User: What surface does this minibinder cover on its target, the DUF4252 domain-containing protein from Thermodesulfobacterium?

Target: MKKTLISLISLLFFIVFANHSQGKSFCDPKLLYQADEKFFINLPGFQATEIKETKTNFLGTIRNKERVYKNLKVKLKVRVFWGENLMPNWQDLVLNLLEIDKNDLKDEEINEIKVKVYEKGEKKVVIIPVLETPSQGFLILFSSKDLTLENLKNLTSQFPIKDLCSIPEPLK

Starting binder: MTEAERRFQEALRRLRDDPENPEERKAEAVRALLEVARSSGFSEQEREDIGQAVEMFIDEPGPAFIKFLERLLEAIQAIARARQ

This is the structural model for those sequences.
Amino acid sequence: MKKTLISLISLLFFIVFANHSQGKSFCDPKLLYQADEKFFINLPGFQATEIKETKTNFLGTIRNKERVYKNLKVKLKVRVFWGENLMPNWQDLVLNLLEIDKNDLKDEEINEIKVKVYEKGEKKVVIIPVLETPSQGFLILFSSKDLTLENLKNLTSQFPIKDLCSIPEPLK
Amino acid sequence: MTEAERRFQEALRRLRDDPENPEERKAEAVRALLEVARSSGFSEQEREDIGQAVEMFIDEPGPAFIKFLERLLEAIQAIARARQ
Repeated sequence: MKKTLISLISLLFFIVFANHSQGKSFCDPKLLYQADEKFFINLPGFQATEIKETKTNFLGTIRNKERVYKNLKVKLKVRVFWGENLMPNWQDLVLNLLEIDKNDLKDEEINEIKVKVYEKGEKKVVIIPVLETPSQGFLILFSSKDLTLENLKNLTSQFPIKDLCSIPEPLK
Repeated sequence: MTEAERRFQEALRRLRDDPENPEERKAEAVRALLEVARSSGFSEQEREDIGQAVEMFIDEPGPAFIKFLERLLEAIQAIARARQ
């Protein structure tokens, strides 16, 4: 009885704190993925490609949207990756494909969102793991060879991730 | 090693060795990978799904793309063995 009551109190305490955190960081992947131009905003001074979508059922149910932003000297690639039923260790596969050493990632925060930041040589990447479980992933990736890391982070901060993600499911 | 696998490894070597024609060499390597899948018993739909996975990363630099194709080959081989 004592152990059961303590476990129940701990569960209730966790539920309350988790709900408060969800109001800031919880995201419905479907809503964010379907936002299209509401997420892939216009950036002043850049021309952007059309949003390119690719889907596959190989090694999981995977969807990817990508937009490239360019001006005279700068190329910024923005990618939204959404996978379900992914193979084990899918995170390592993605990092290998991006040529990112996991040990060189640094934890940072942009607009109260936890991000991973990578800089080696000319390569700069900001990774926003909106959802990351053993079999599911929703990653937003910002990459450039032409920007400084600080400018990449500043551009990343203009994307309305929190606004698109913070609507609670019951209020819809 | 099967003949399809040998041809795939040769296509990867050419992709590594010819930095001036990356799109043509990538296309050759992708066709060779899809032939490995076909010879391993993958259906047309499964091969289309593999091609779509490749399309997600076709623009990555040659070394990253080669690593990706090698991982896809490993996955194809693992699935084929599990189906035995």

Reply: It covers a stretch of strands around target T56, the adjoining loop bearing F58, and a helical patch around L97, mainly using its own helices 3 and 4. Every structure and every effect on binding described here is computed rather than measured. Each round is compared with the template, the best design up to that point.

User: What happens with M to Y at position 56 and E to W at position 60?

Reply: Predicted affinity falls sharply. Binder M56, in helix 3, lies against target T54, K55, T56, I62 and N64, and its backbone hydrogen-bonds to R79. Binder E60, in a loop, only grazes target R79 and L97. The variant has no reliable placement. Rigid rings may fit less well than the flexible originals, but the two mutations cannot be judged separately.

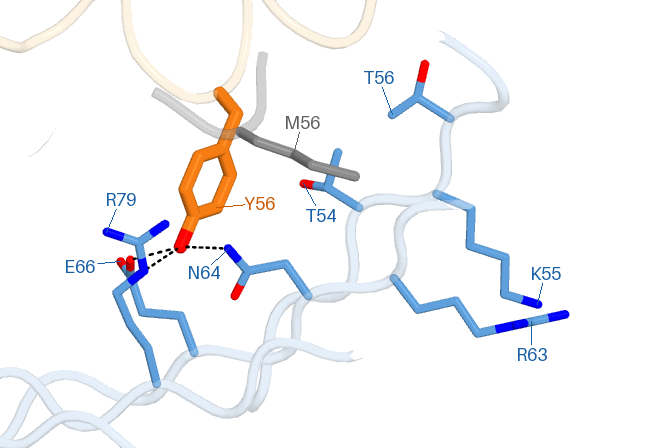
M to Y at position 56 near target T54, T56 and N64, with the old side chain gray, the new one orange and target residues blue. These views use one predicted model apiece and draw its polar contacts as dashes; a bond that most other predictions lack is treated as absent in the text.

User: And F to H at position 68?

Reply: The predicted effect is positive, and this variant becomes the template. Either ring, on helix 4, rests against target L97. Elsewhere, binder F57 gains contact with target R79 and L98, and binder A75 with target F58. The smaller side chain may let the helices settle more closely.

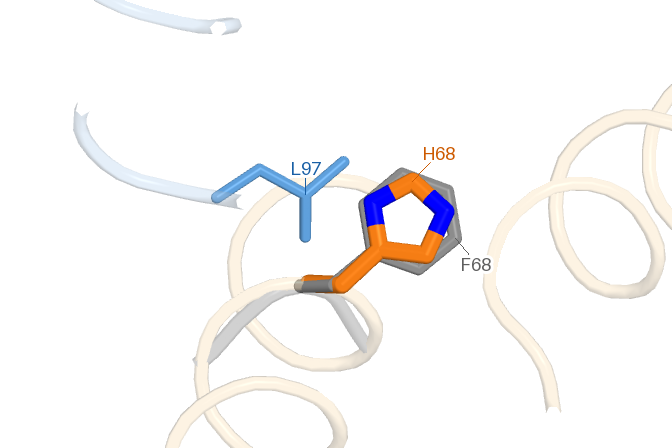
F to H at position 68, overlaid beside target L97.

User: What about I to L at position 50 with L to F at position 72?

Reply: That pair is computed to be strongly unfavorable. Binder I50 and L72 meet target F58 from helices 3 and 4, and the variant yields no dependable complex. Both replacements are hydrophobic, which suggests that shape matters around this ring too.

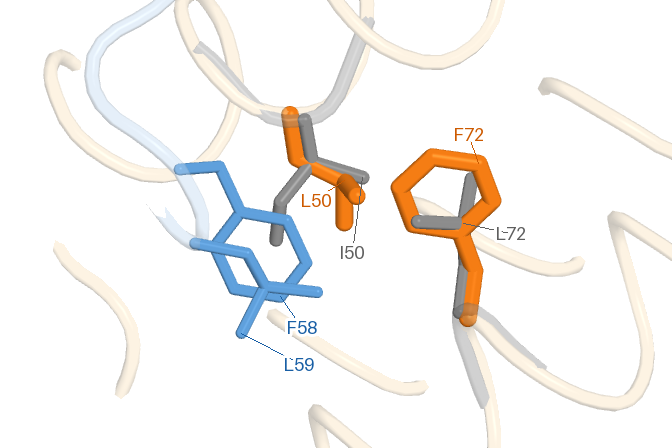
I to L at position 50 and L to F at position 72, overlaid near target F58 and L59.

User: How do E to R at position 60 and A to E at position 82 fare?

Reply: Predicted affinity falls. In this template, binder E60 forms a salt bridge with target R79, whereas R60 finds no lasting partner. Position 82, in helix 4, has none before or after. Binder R71 gains target N96, but binder F57 and A75 lose target R79 and L59, respectively. Charge reversal at 60 is a plausible cause, though it is not tested alone.

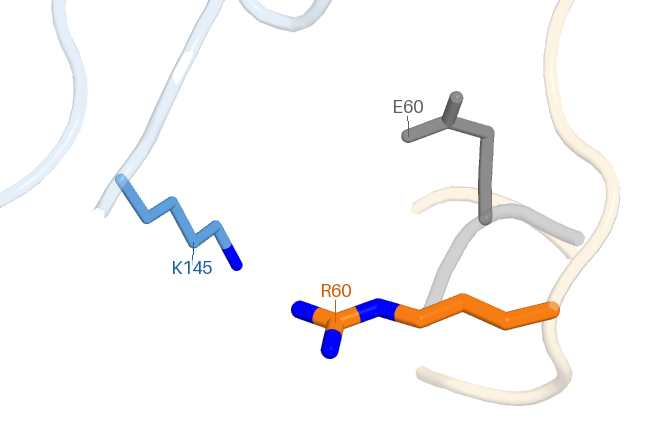
E to R at position 60, overlaid with target K145 in view.

User: What comes of D to L at position 49 plus F to A at position 57?

Reply: The predicted effect is strongly negative. On helix 3, binder D49 hydrogen-bonds through its backbone to target T56 and also bonds to the backbone of N57. Binder F57 leans on target R79, L97 and L98. The variant's position is uncertain. Leucine's side chain cannot hydrogen-bond and alanine lacks the ring, so either loss could matter.

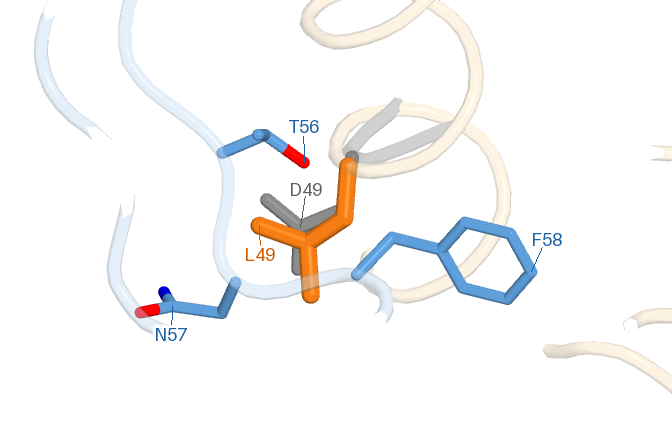
D to L at position 49, superimposed near target T56, N57 and F58.

User: And Q to H at position 52 with M to Q at position 56?

Reply: Predicted affinity falls steeply. Binder Q52, in helix 3, touches target K55 and T56, part of the patch that binder M56 covers. No trustworthy arrangement emerges afterward. Polar glutamine may replace methionine's nonpolar packing poorly, although the histidine could also contribute.

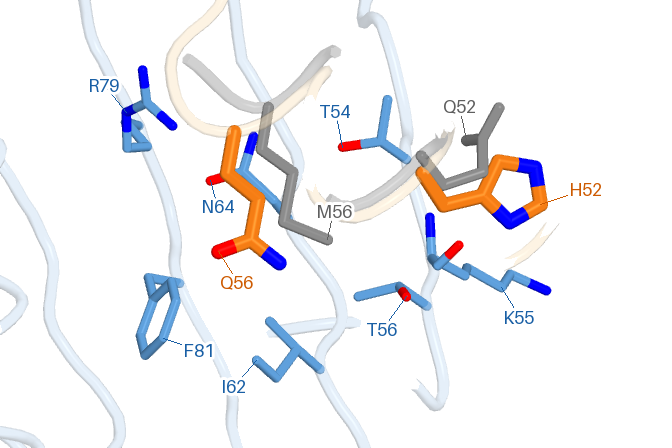
Q to H at position 52 and M to Q at position 56, overlaid near target K55, T56 and I62.

User: What does D to M at position 49 do alone?

Reply: It is computed to be highly unfavorable, leaving the binder without a convincing placement. This isolates position 49. The likely reason is that a short, polar aspartate can accept a hydrogen bond from the backbone of target N57, a job that suits methionine poorly.

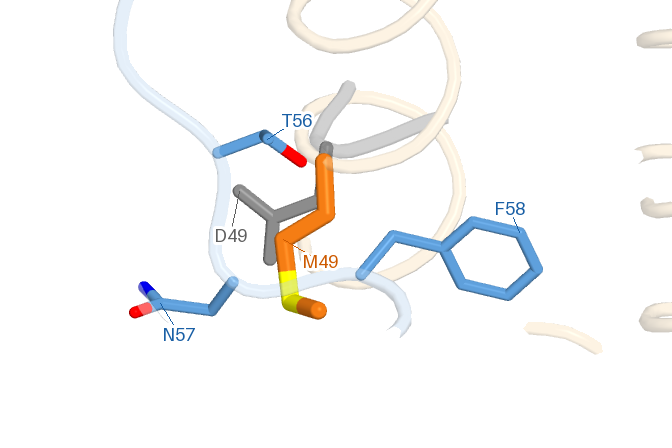
D to M at position 49, superimposed near target T56, N57 and F58.

User: How about A to S at position 64?

Reply: There is a large fall in predicted affinity. Binder A64, in helix 4, sits against target E99, which serine only brushes. Binder H68 gains a hydrogen bond to the target L97 backbone, and binder I76 reaches target F58. However, binder E55 loses its packing against target K52, binder F57 no longer rests on target R79, and binder E60 loses its salt bridge. The added hydroxyl may shift how the whole binder sits.

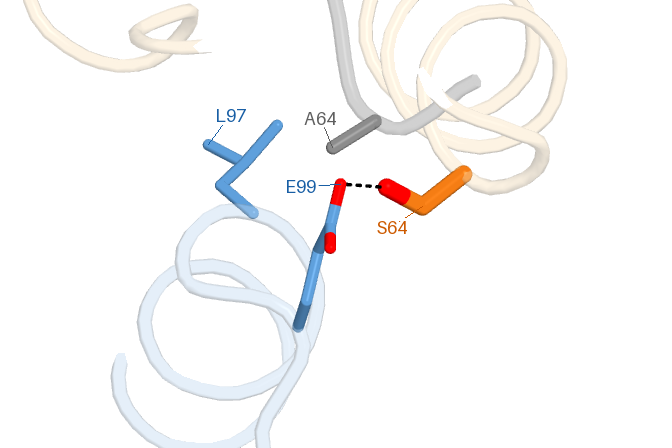
A to S at position 64, with target L97 and E99.

User: What follows from D to A at position 49 with I to E at position 50?

Reply: The predicted effect is very negative, and the model cannot place the variant with confidence. Alanine lacks the group with which binder D49 bonds to the target N57 backbone, while glutamate puts a charge where binder I50 meets the nonpolar ring of target F58. Either could be responsible.

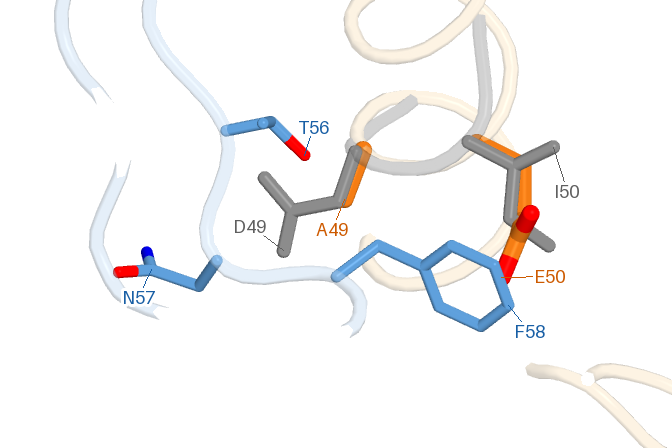
D to A at position 49 and I to E at position 50, overlaid near target T56, N57 and F58.

User: And R to K at position 71?

Reply: The predicted effect is negative. Binder R71, in helix 4, lightly touches target L93, N96 and L97. Lysine keeps no persistent contact, although the binder A64 backbone gains a hydrogen bond to target E99. Since the charge is unchanged, arginine's reach or broader tip may be what helps.

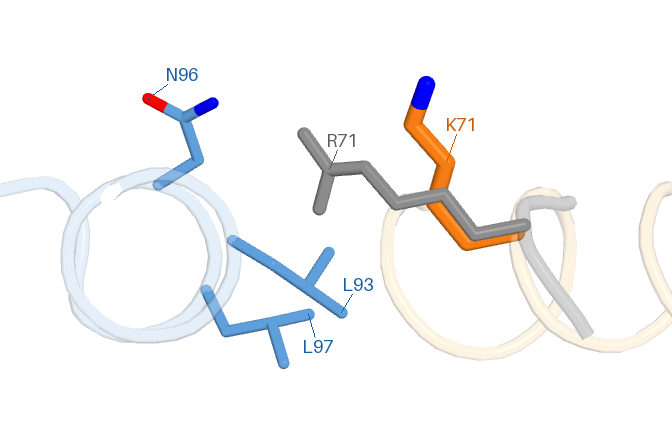
R to K at position 71, with target L93, N96 and L97.

User: What about I to M at position 50 together with F to W at position 57?

Reply: Predicted affinity falls a long way. In the template, binder I50 contacts target F58, and binder F57 lies against target R79, L97 and L98. The variant has no well-defined binding position. Tryptophan may be too bulky, or methionine may miss isoleucine's branched shape; this round cannot tell which.

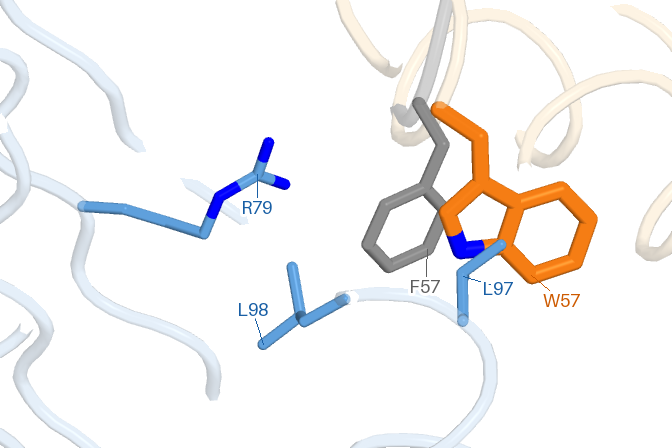
F to W at position 57, superimposed near target R79, L97 and L98.

User: How does F to V at position 42 turn out?

Reply: The mutation is computed to be strongly unfavorable. Binder F42, in a loop, only skims target F58. Valine makes no stable contact, and binder F57 loses target R79. These small changes do not explain so large an effect, though the ring might support the binder's own fold.

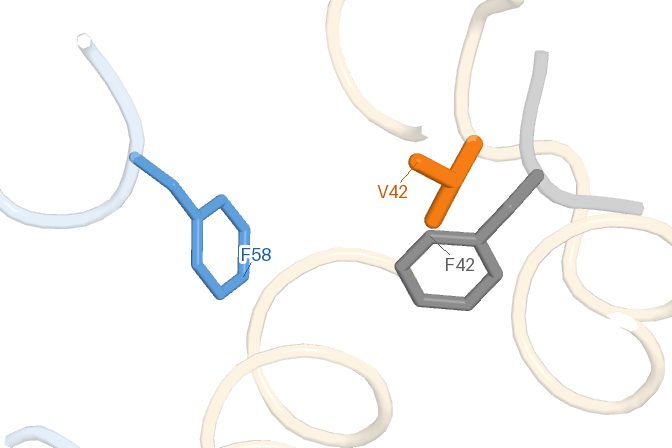
F to V at position 42, with target F58.

User: And I to Y at position 79?

Reply: Predicted affinity falls. Binder I79, in helix 4, rests on target F58, whereas tyrosine keeps no regular contact. Binder E60 gains target L98, and binder F57 loses target R79. The larger, more polar ring probably fits poorly beside target F58.

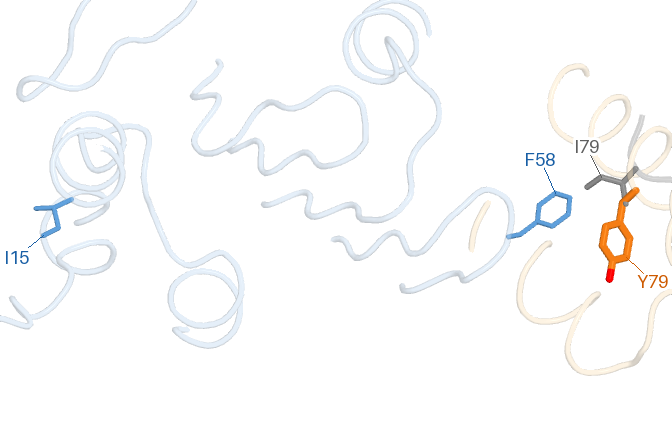
I to Y at position 79, with target I15 and F58.

User: What happens with D to F at position 49 and I to V at position 50?

Reply: The pair has a large negative predicted effect and gives no reliable complex. Phenylalanine cannot reproduce aspartate's hydrogen bond to the target N57 backbone, and valine offers target F58 less surface than isoleucine does. Their shares cannot be separated.

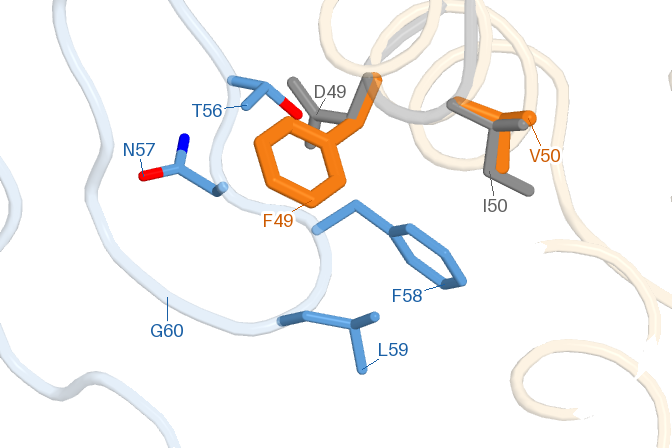
D to F at position 49 and I to V at position 50, overlaid near target T56, N57 and F58.

User: And A to F at position 53 with H to V at position 68?

Reply: Predicted affinity rises, and this variant becomes the template. Binder A53, in helix 3, touches only target T56, while F53 also reaches target L97. Binder V68 keeps histidine's contact with L97, and binder R71 now packs there too, although binder F57 loses target R79. The new ring may bridge the target's strand and helix while valine leaves it room, but neither mutation is tested alone.

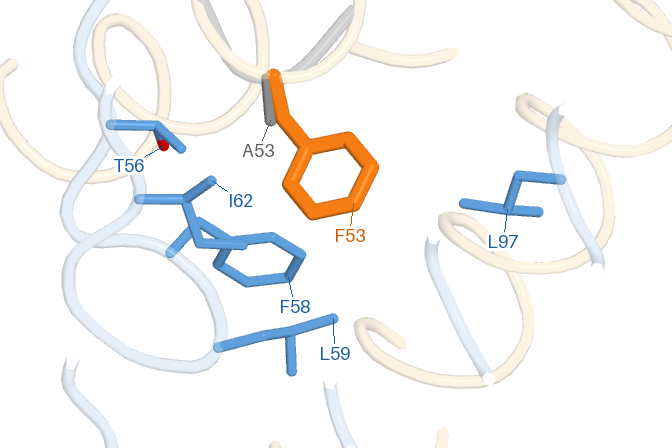
A to F at position 53, with target T56, F58, I62 and L97.

User: Which design ranks best overall?

Reply: The one carrying F53 and V68, whose predicted affinity is far above the starting binder's and whose interface is modelled with confidence.

Final binder: MTEAERRFQEALRRLRDDPENPEERKAEAVRALLEVARSSGFSEQEREDIGQFVEMFIDEPGPAFIKVLERLLEAIQAIARARQ

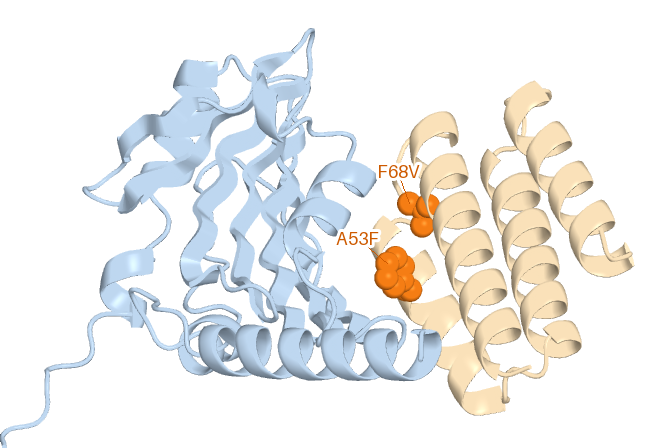
The whole final complex, with the target pale blue, the binder pale orange and the side chains that differ from the start as orange spheres.

User: What does this target want from a binder?

Reply: The predictions favor well-fitted nonpolar packing around two target residues. Target F58 takes the aliphatic binder side chains I50, L72, A75 and I79. Target L97 takes the rings of binder F53 and F57, alongside something smaller than phenylalanine at 68. Flexible binder M56 covers the strands. Among polar residues, the favored design keeps aspartate at 49 for the target N57 backbone, glutamate at 55 for target K52, and arginine at 71 for target N96.

Single mutations argue against methionine at 49, serine at 64, valine at 42, lysine at 71 and tyrosine at 79. Paired mutations suggest, less directly, avoiding a positive charge at 60 and changes of shape or polarity at 50, 56, 57 and 72.